# Side-chain changes in a minibinder against the ATP synthase epsilon chain

The starting design is an 86-residue helical minibinder whose second and third helices lie against strands and loops of the ATP synthase epsilon chain from Kushneria. Every structure and binding outcome described here comes from computational prediction, and none has been measured.

Target sequence: MATMQCNIVSAERNIFAGEVERVVAISVLGELGILRGHEPTLTELKPGPVRIIHDGGEEEIYFVSGGFLEVQPNMVIVLADSADRARDLDAAEAEKARDEARSALQGKNSEMDYQQALAEIEAATARLRTLSQLRNRRGNS

Starting design: SLMEKIIELGKEIVEDVEEAVEQAEEMAETDAEFTREKARYGLRKAIRLHRKLRKKAGDNEEGKELMAKLREFLLRIIKLRVENDD

Co-folded model of the target and the binder:
Amino acid sequence: MATMQCNIVSAERNIFAGEVERVVAISVLGELGILRGHEPTLTELKPGPVRIIHDGGEEEIYFVSGGFLEVQPNMVIVLADSADRARDLDAAEAEKARDEARSALQGKNSEMDYQQALAEIEAATARLRTLSQLRNRRGNS
Amino acid sequence: SLMEKIIELGKEIVEDVEEAVEQAEEMAETDAEFTREKARYGLRKAIRLHRKLRKKAGDNEEGKELMAKLREFLLRIIKLRVENDD
Repeated sequence: MATMQCNIVSAERNIFAGEVERVVAISVLGELGILRGHEPTLTELKPGPVRIIHDGGEEEIYFVSGGFLEVQPNMVIVLADSADRARDLDAAEAEKARDEARSALQGKNSEMDYQQALAEIEAATARLRTLSQLRNRRGNS
Repeated sequence: SLMEKIIELGKEIVEDVEEAVEQAEEMAETDAEFTREKARYGLRKAIRLHRKLRKKAGDNEEGKELMAKLREFLLRIIKLRVENDD
């Protein structure tokens, strides 16, 4: 039942602050699960979900567009370029953006359009994966 | 080369981030809004440059040095945000 302070902070606003039991995030080096007492570390995050597990097992899921995870024994801070609660993401919008980017690749557009489409597919895929984790967290979805 | 251009741009951005962090630290106890604005500027620039350097210059020694400087700046920004009522 040990908890730690967690903050999720984007460049523009503070997204979450509170005591949590565990934070799970996707670092560029692999998935990390952070509990109270974790050794100090600072690592870069991939675009994707950050899971907050509260005392009692309730989960909240946030999407971060990339950033850093700073860990101390009594706290964890997510610093992100942008961050949103996963439930605020629009699945239809993310699917549409992914599908449009895929069509751009198949349409044999210019080289600049190709690189832009790849980046958009990656971002949309990360948002969809975040939404999928939110559904799975609800226990029967 | 693309890597060389990213490293040259990176040196300029690292200087901008350093200045923003120093300005935020200097004003931390006298102007909270200024401090917050400079820290947020530095945070955004540092995160975006670090990602670009890792992808495009991650094995280059100058790229590694710039990334290490950015990580140090990020730790200073965290200190400002966590240790001052935010």

Binder residues Leu43, Ile47, Leu74, Leu75, Ile78 and Val82 cover a largely hydrophobic surface that includes target Leu42, Phe68, Ile77 and Leu79. Along helix 2, binder Arg44, Arg48 and Arg54 form salt bridges with target Glu12, Asp81 and Glu44, respectively. Each design is made from, and compared with, the best sequence so far, called the parent sequence.

## 1. Leu74Gln

With Leu74Gln in helix 3, the modelled interface deteriorates sharply. The leucine rests against target Phe68 and Leu79, whereas the glutamine design cannot be placed reliably on the target. Burying a polar amide between these hydrophobic side chains is probably costly. The starting design remains the parent sequence.

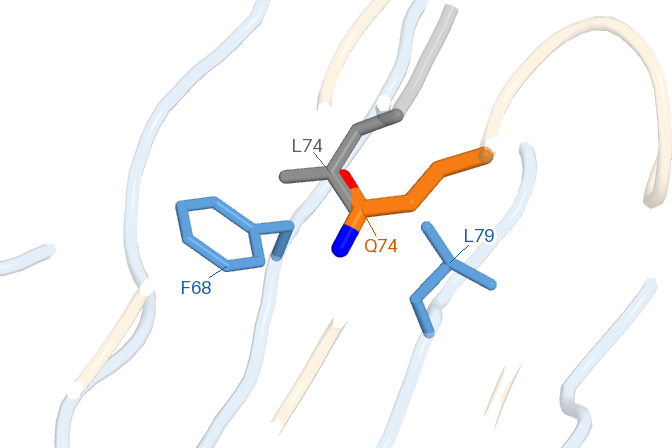
Leu74Gln, with the old side chain in gray, the new one in orange, and target Phe68 and Leu79 in blue. Here and below, any dashes link polar atoms that lie close in one sampled model; only those that persist from model to model count as bonds in the text.

## 2. Ile78Gly

Ile78Gly comes out far behind in the prediction and is dropped. The isoleucine, on helix 3, lies against target Ile77 and Leu79, and without it no dependable binding arrangement emerges. In this particular sequence, the binder seems to rely on that packing.

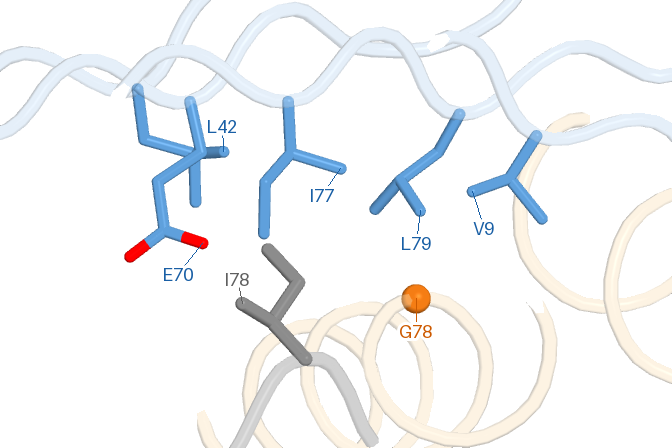
Ile78Gly beside target Val9, Leu42, Glu70, Ile77 and Leu79.

## 3. Ile78Val

Ile78Val leaves predicted binding about the same, so the parent sequence stands. Valine keeps the contact with target Leu79 but loses the one with Ile77. A smaller branched side chain apparently supplies enough packing here.

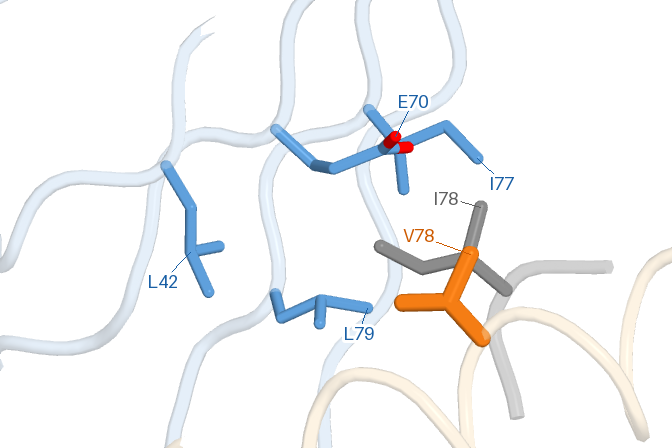
Ile78Val with target Leu42, Glu70, Ile77 and Leu79.

## 4. Lys52Tyr

The design carrying Lys52Tyr is expected to be a much stronger binder. The lysine, on helix 2, has no consistent partner, while tyrosine settles against Glu111, Met112 and Gln115 in a helical part of the target. Binder Ile13 and Leu49 also come to touch target Met112, and binder Arg51 gains a hydrogen bond to target Gln116.

The broad aromatic ring probably suits the methionine and the aliphatic portions of its neighbours, extending the interface onto another surface. This design becomes the parent sequence.

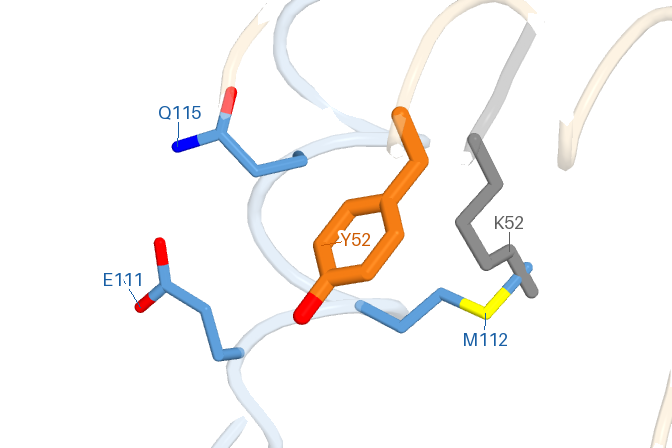
Lys52Tyr and target Glu111, Met112 and Gln115.

## 5. Arg71Phe

Arg71Phe falls far behind the parent sequence in the prediction and is not kept. At this helix 3 position, both side chains contact target Leu42 and Phe68. Elsewhere, binder Ile47 loses target Ala80, and binder Arg48 loses its salt bridge to target Asp81. Although the ring suits its hydrophobic neighbours chemically, it may shift the binder at the expense of helix 2.

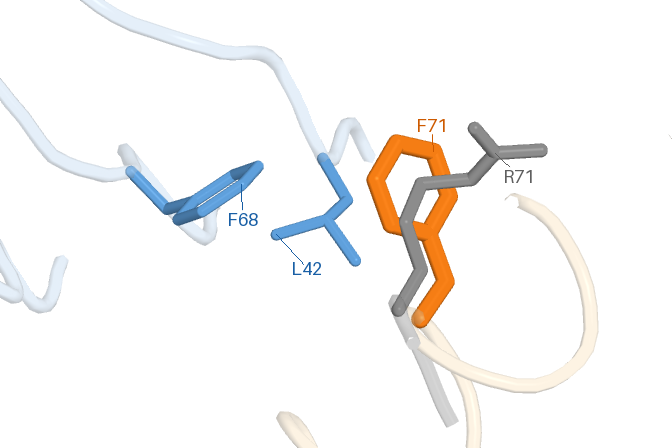
Arg71Phe next to target Leu42 and Phe68.

## 6. Arg40Tyr

Arg40Tyr is expected to give a much weaker binder and is set aside. Tyrosine preserves the packing of this helix 2 position against target Ala11 and Glu12, but cannot reproduce the salt bridge to Glu12. Binder Arg81 also loses hydrogen bonds to the backbone of target Ser10 and Ala11. The loop appears to favor a flexible, positively charged partner here.

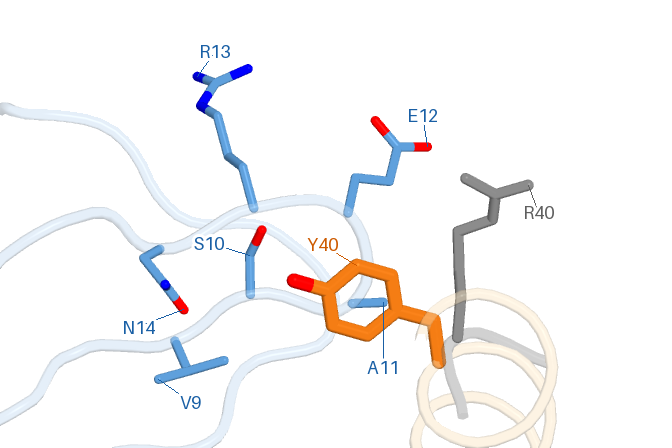
Arg40Tyr alongside the target segment from Val9 to Asn14.

## 7. Leu49Trp

The modelled interface deteriorates with Leu49Trp, so leucine stays. Either residue reaches target Met112 from helix 2. With tryptophan, binder Arg48 adds packing against target Asp81, but binder Arg51 loses its hydrogen bond to target Gln116 and its contact with Ala119. The bulky indole may disturb how the target's helical surface meets the binder.

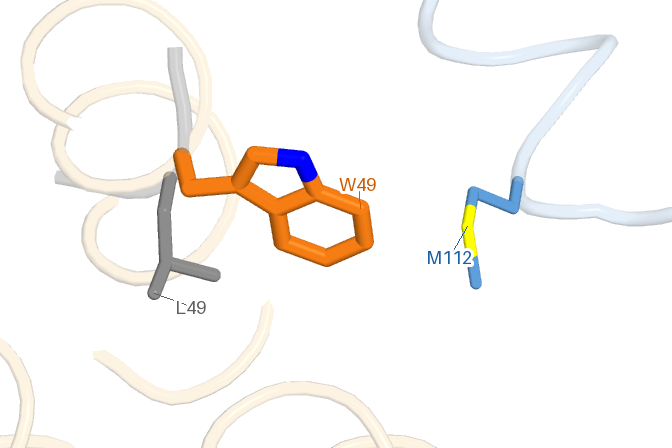
Leu49Trp near target Met112.

## 8. Arg48Met

Arg48Met, also on helix 2, comes out far behind in the prediction and is discarded. Methionine retains contact with target Gln116 and adds Met112, but gives up the salt bridge to Asp81. Binder Leu49 and Arg54 lose packing against target Met112 and Glu44, respectively, and the hydrogen bond from binder Arg51 to target Gln116 disappears. The added hydrophobic contact seems a poor substitute for the charge pair.

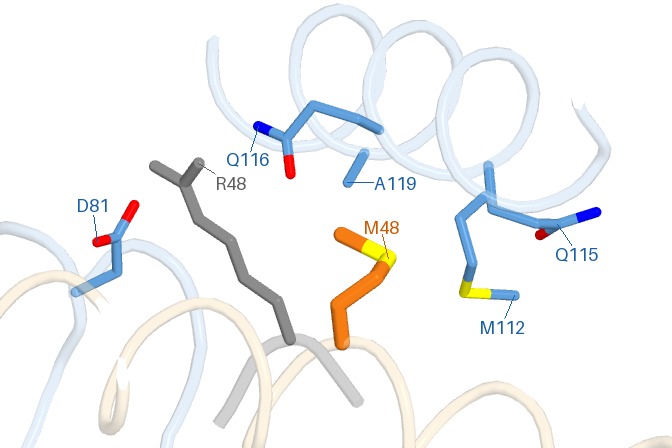
Arg48Met among target Asp81, Met112, Gln115, Gln116 and Ala119.

## 9. Leu49Val

Leu49Val is roughly level with the parent sequence in the prediction and is not adopted. The shorter valine only grazes target Met112, while binder Arg44 gains contact with target Ala11. Taken with the tryptophan design, this suggests that position 49 tolerates lost packing more readily than added bulk.

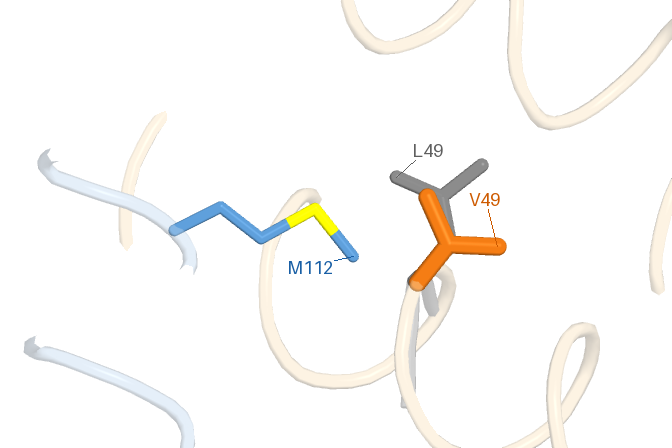
Leu49Val beside target Met112.

## 10. Leu43Ala

With Leu43Ala, the design is expected to be a weaker binder, and the parent sequence is retained. Leucine reaches from helix 2 to target Ala11 and Leu79, whereas alanine makes only marginal contact with Leu79. The salt bridge from binder Arg44 to target Glu12 is lost, as is the contact of binder Ile47 with target Ala80. Leucine probably fills space that helps seat this stretch of helix.

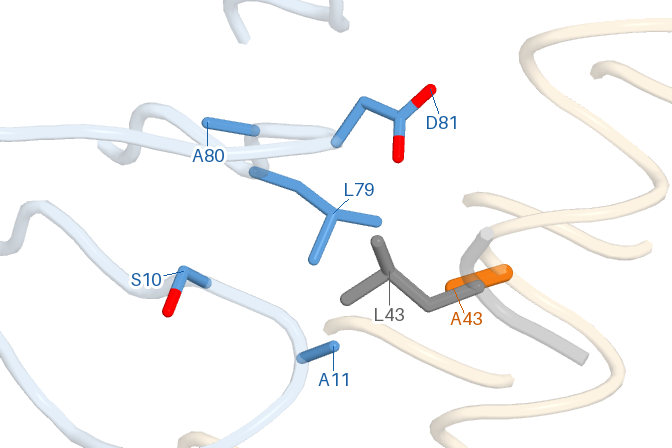
Leu43Ala with target Ser10, Ala11, Leu79, Ala80 and Asp81.

## 11. Ile78Phe

Ile78Phe makes the modelled interface deteriorate greatly and is rejected. Isoleucine contacts target Glu70, Ile77 and Leu79 in the parent sequence, and phenylalanine exchanges Glu70 for Asn7 and Val9. Binder Arg81 meanwhile loses its hydrogen bond to target Asn14. Despite its wider reach, the ring may be too large to sit comfortably against these strands.

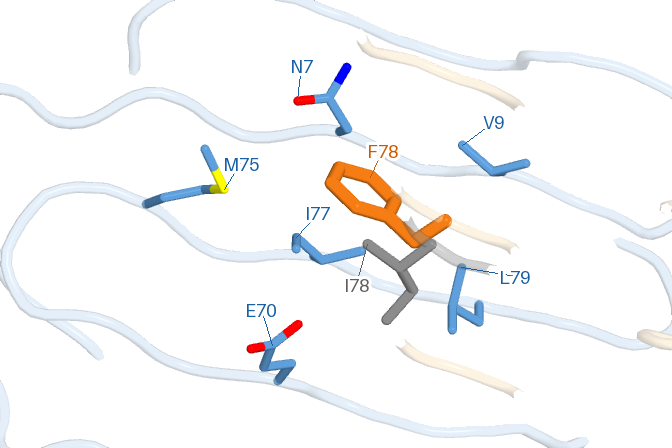
Ile78Phe amid target Asn7, Val9, Glu70, Met75, Ile77 and Leu79.

## 12. Arg54Ala

A much weaker binder is expected from Arg54Ala, so arginine is kept. It extends from helix 2 along target Val28 and Glu44 and pairs with the latter's charge, while alanine scarcely reaches Glu44. Binder Arg44 gains contact with target Ala11, and binder Arg51 bonds to the backbone of target Ser65, but binder Arg81 loses hydrogen bonds to target Ala11 and Asn14. The missing salt bridge and packing probably outweigh the gains.

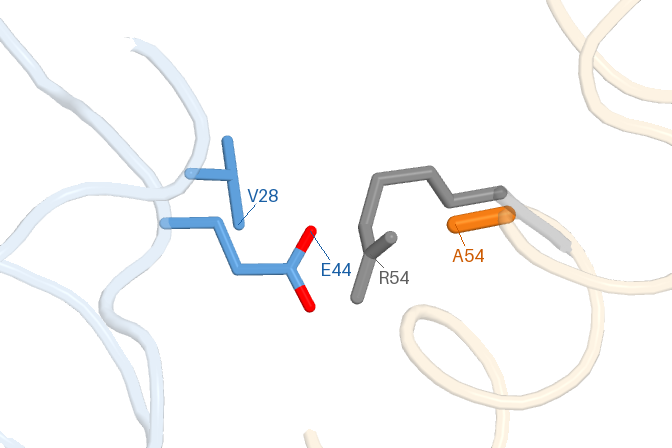
Arg54Ala opposite target Val28 and Glu44.

## 13. Leu75Asn

The prediction puts Leu75Asn far behind, and the change goes no further. Leucine on helix 3 lies against target Leu42 and Glu70, which asparagine merely brushes. Binder Arg40 trades packing against target Glu12 for a hydrogen bond to the Ala11 backbone, and binder Arg81 loses its bond to target Asn14. A short polar side chain likely covers target Leu42 poorly.

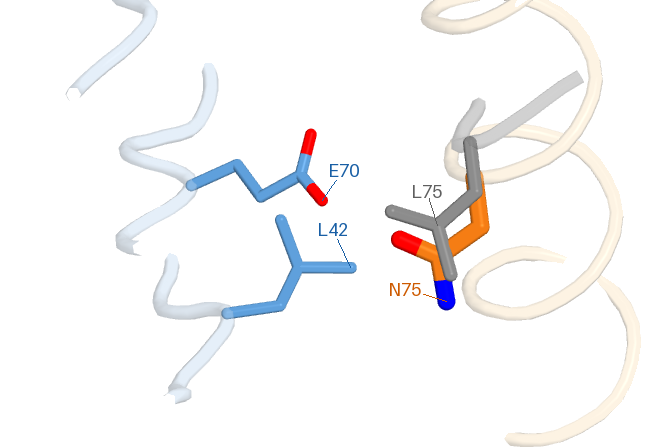
Leu75Asn and target Leu42 and Glu70.

## 14. Arg81Leu

With Arg81Leu in helix 3, the modelled interface improves. Leucine keeps the contact with target Val9 but gives up arginine's hydrogen bonds to Asn14 and to the backbone of Ser10, Ala11 and Arg13. Binder Arg40 partly takes over, bonding to the backbone of target Ser10 and Arg13 and lying against Arg13, though it loses its salt bridge to Glu12. Binder Leu43 and Leu75 lose contact with target Ala11 and Glu70, respectively.

Leucine may suit the hydrophobic valine better, while the lost hydrogen bonds may cost little when another arginine can serve the loop. The change joins Lys52Tyr in the parent sequence.

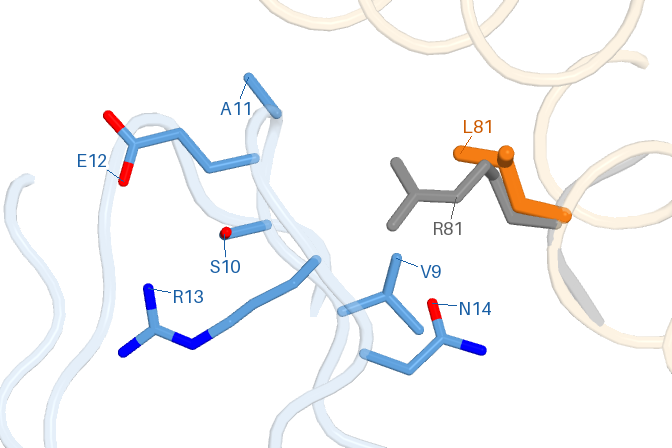
Arg81Leu beside target residues Val9 through Asn14.

## 15. His50Asn

His50Asn makes no appreciable difference to predicted binding, and histidine remains. From helix 2, both residues hydrogen-bond to target Glu44 and touch Phe68, which suggests that the amide can stand in for the imidazole. Elsewhere, binder Lys55 gains a hydrogen bond to target Gln115 as binder Tyr52 loses contact with it, and binder Arg40 loses its bonds to the backbone of target Ser10 and Arg13.

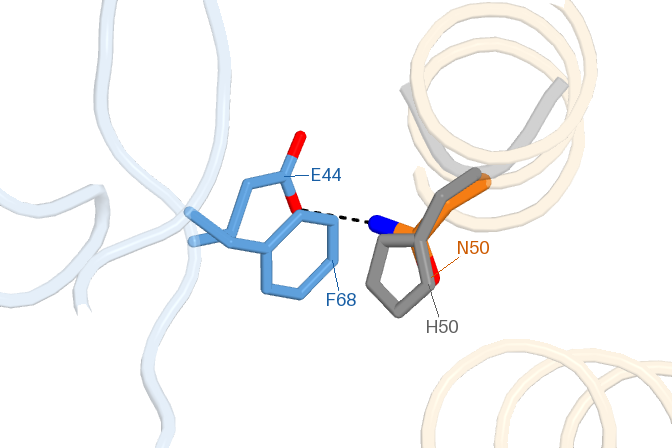
His50Asn with target Glu44 and Phe68.

## 16. Ile78Gly

Made in the current parent sequence, Ile78Gly comes out ahead in the prediction and is carried forward. Isoleucine's packing against target Glu70, Ile77 and Leu79 dwindles to faint contact with Ile77 and Leu79. Binder Leu75 regains target Glu70, while target Asn14 gains a hydrogen bond with the backbone of binder Leu81 and a contact with binder Asp85. Binder Leu74 loses target Leu79, and binder Arg40 loses its bond to the backbone of target Arg13.

Removing the side chain may let the end of helix 3 settle closer to the target. The same change falls far behind in design 2, so its effect depends on the surrounding sequence. Nearby binder Leu81 is a plausible cause, but Tyr52 also distinguishes the two backgrounds, and no design separates their influence.

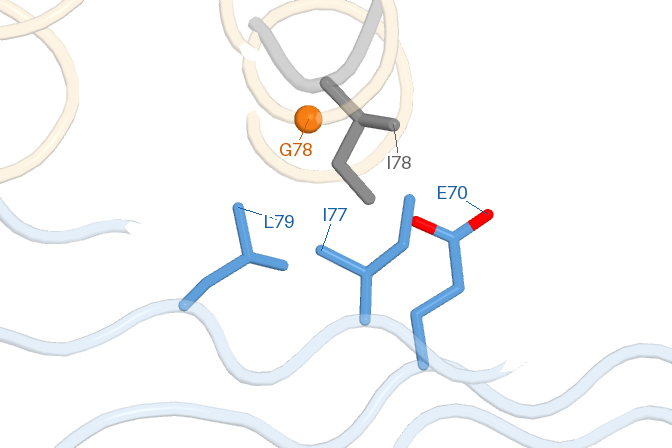
Ile78Gly next to target Glu70, Ile77 and Leu79.

## 17. Ile13Met

The modelled interface holds about steady with Ile13Met, leaving the parent sequence in place. Both side chains reach from helix 1 to target Met112, although binder Leu49 loses its own contact with that residue. Either hydrophobic side chain seems adequate.

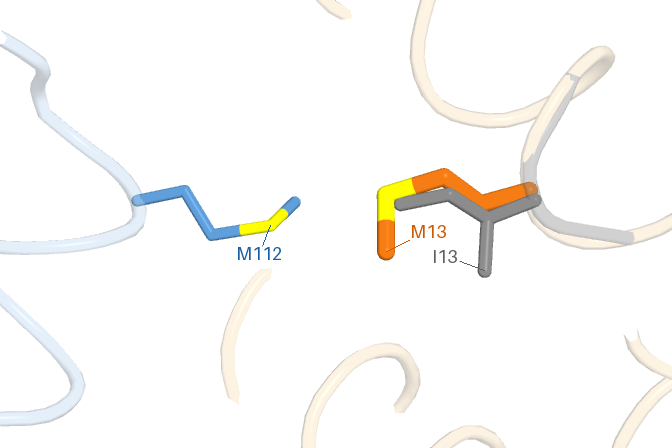
Ile13Met near target Met112.

## The best design and what the target favors

The best design of the series carries Lys52Tyr, Ile78Gly and Arg81Leu. Its interface is confidently predicted, and it is expected to be a much stronger binder than the starting design.

Final sequence: SLMEKIIELGKEIVEDVEEAVEQAEEMAETDAEFTREKARYGLRKAIRLHRYLRKKAGDNEEGKELMAKLREFLLRIGKLLVENDD

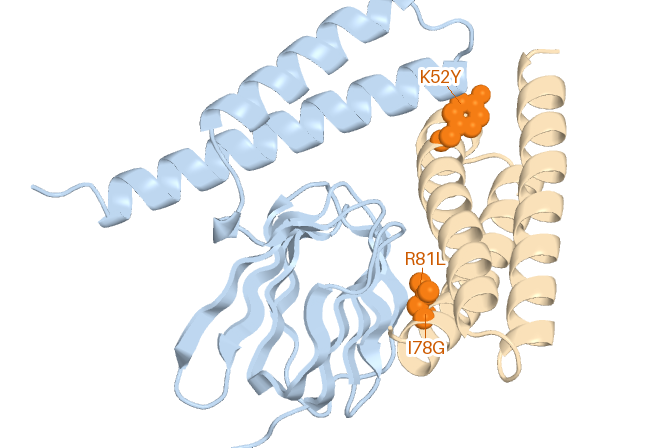
The whole final complex, with the target in pale blue, the binder in pale orange and the side chains that differ from the start as orange spheres.

The predictions favor a hydrophobic centre over target Leu42, Phe68 and Leu79, supplied by leucines at binder positions 43, 74 and 75. Around it, they favor arginines at binder positions 48 and 54 to pair with target Asp81 and Glu44, at 40 to engage the loop around target Glu12, and at 71 beside target Leu42. Tyrosine at binder position 52 extends the modelled interface to the helical surface around target Met112, and leucine is preferred to arginine at binder position 81, against target Val9. Methionine at binder position 13, valine at 49 and asparagine at 50 are tolerated without predicted benefit.

The predictions disfavor polar amides at binder positions 74 and 75, truncation to alanine at 43, uncharged replacements at 40, 48 and 54, and aromatic bulk at 49, 71 and 78. Position 78 has to be judged with the rest of the binder: isoleucine or valine is favored over glycine in the starting sequence, whereas glycine is favored over isoleucine once Tyr52 and Leu81 are both present.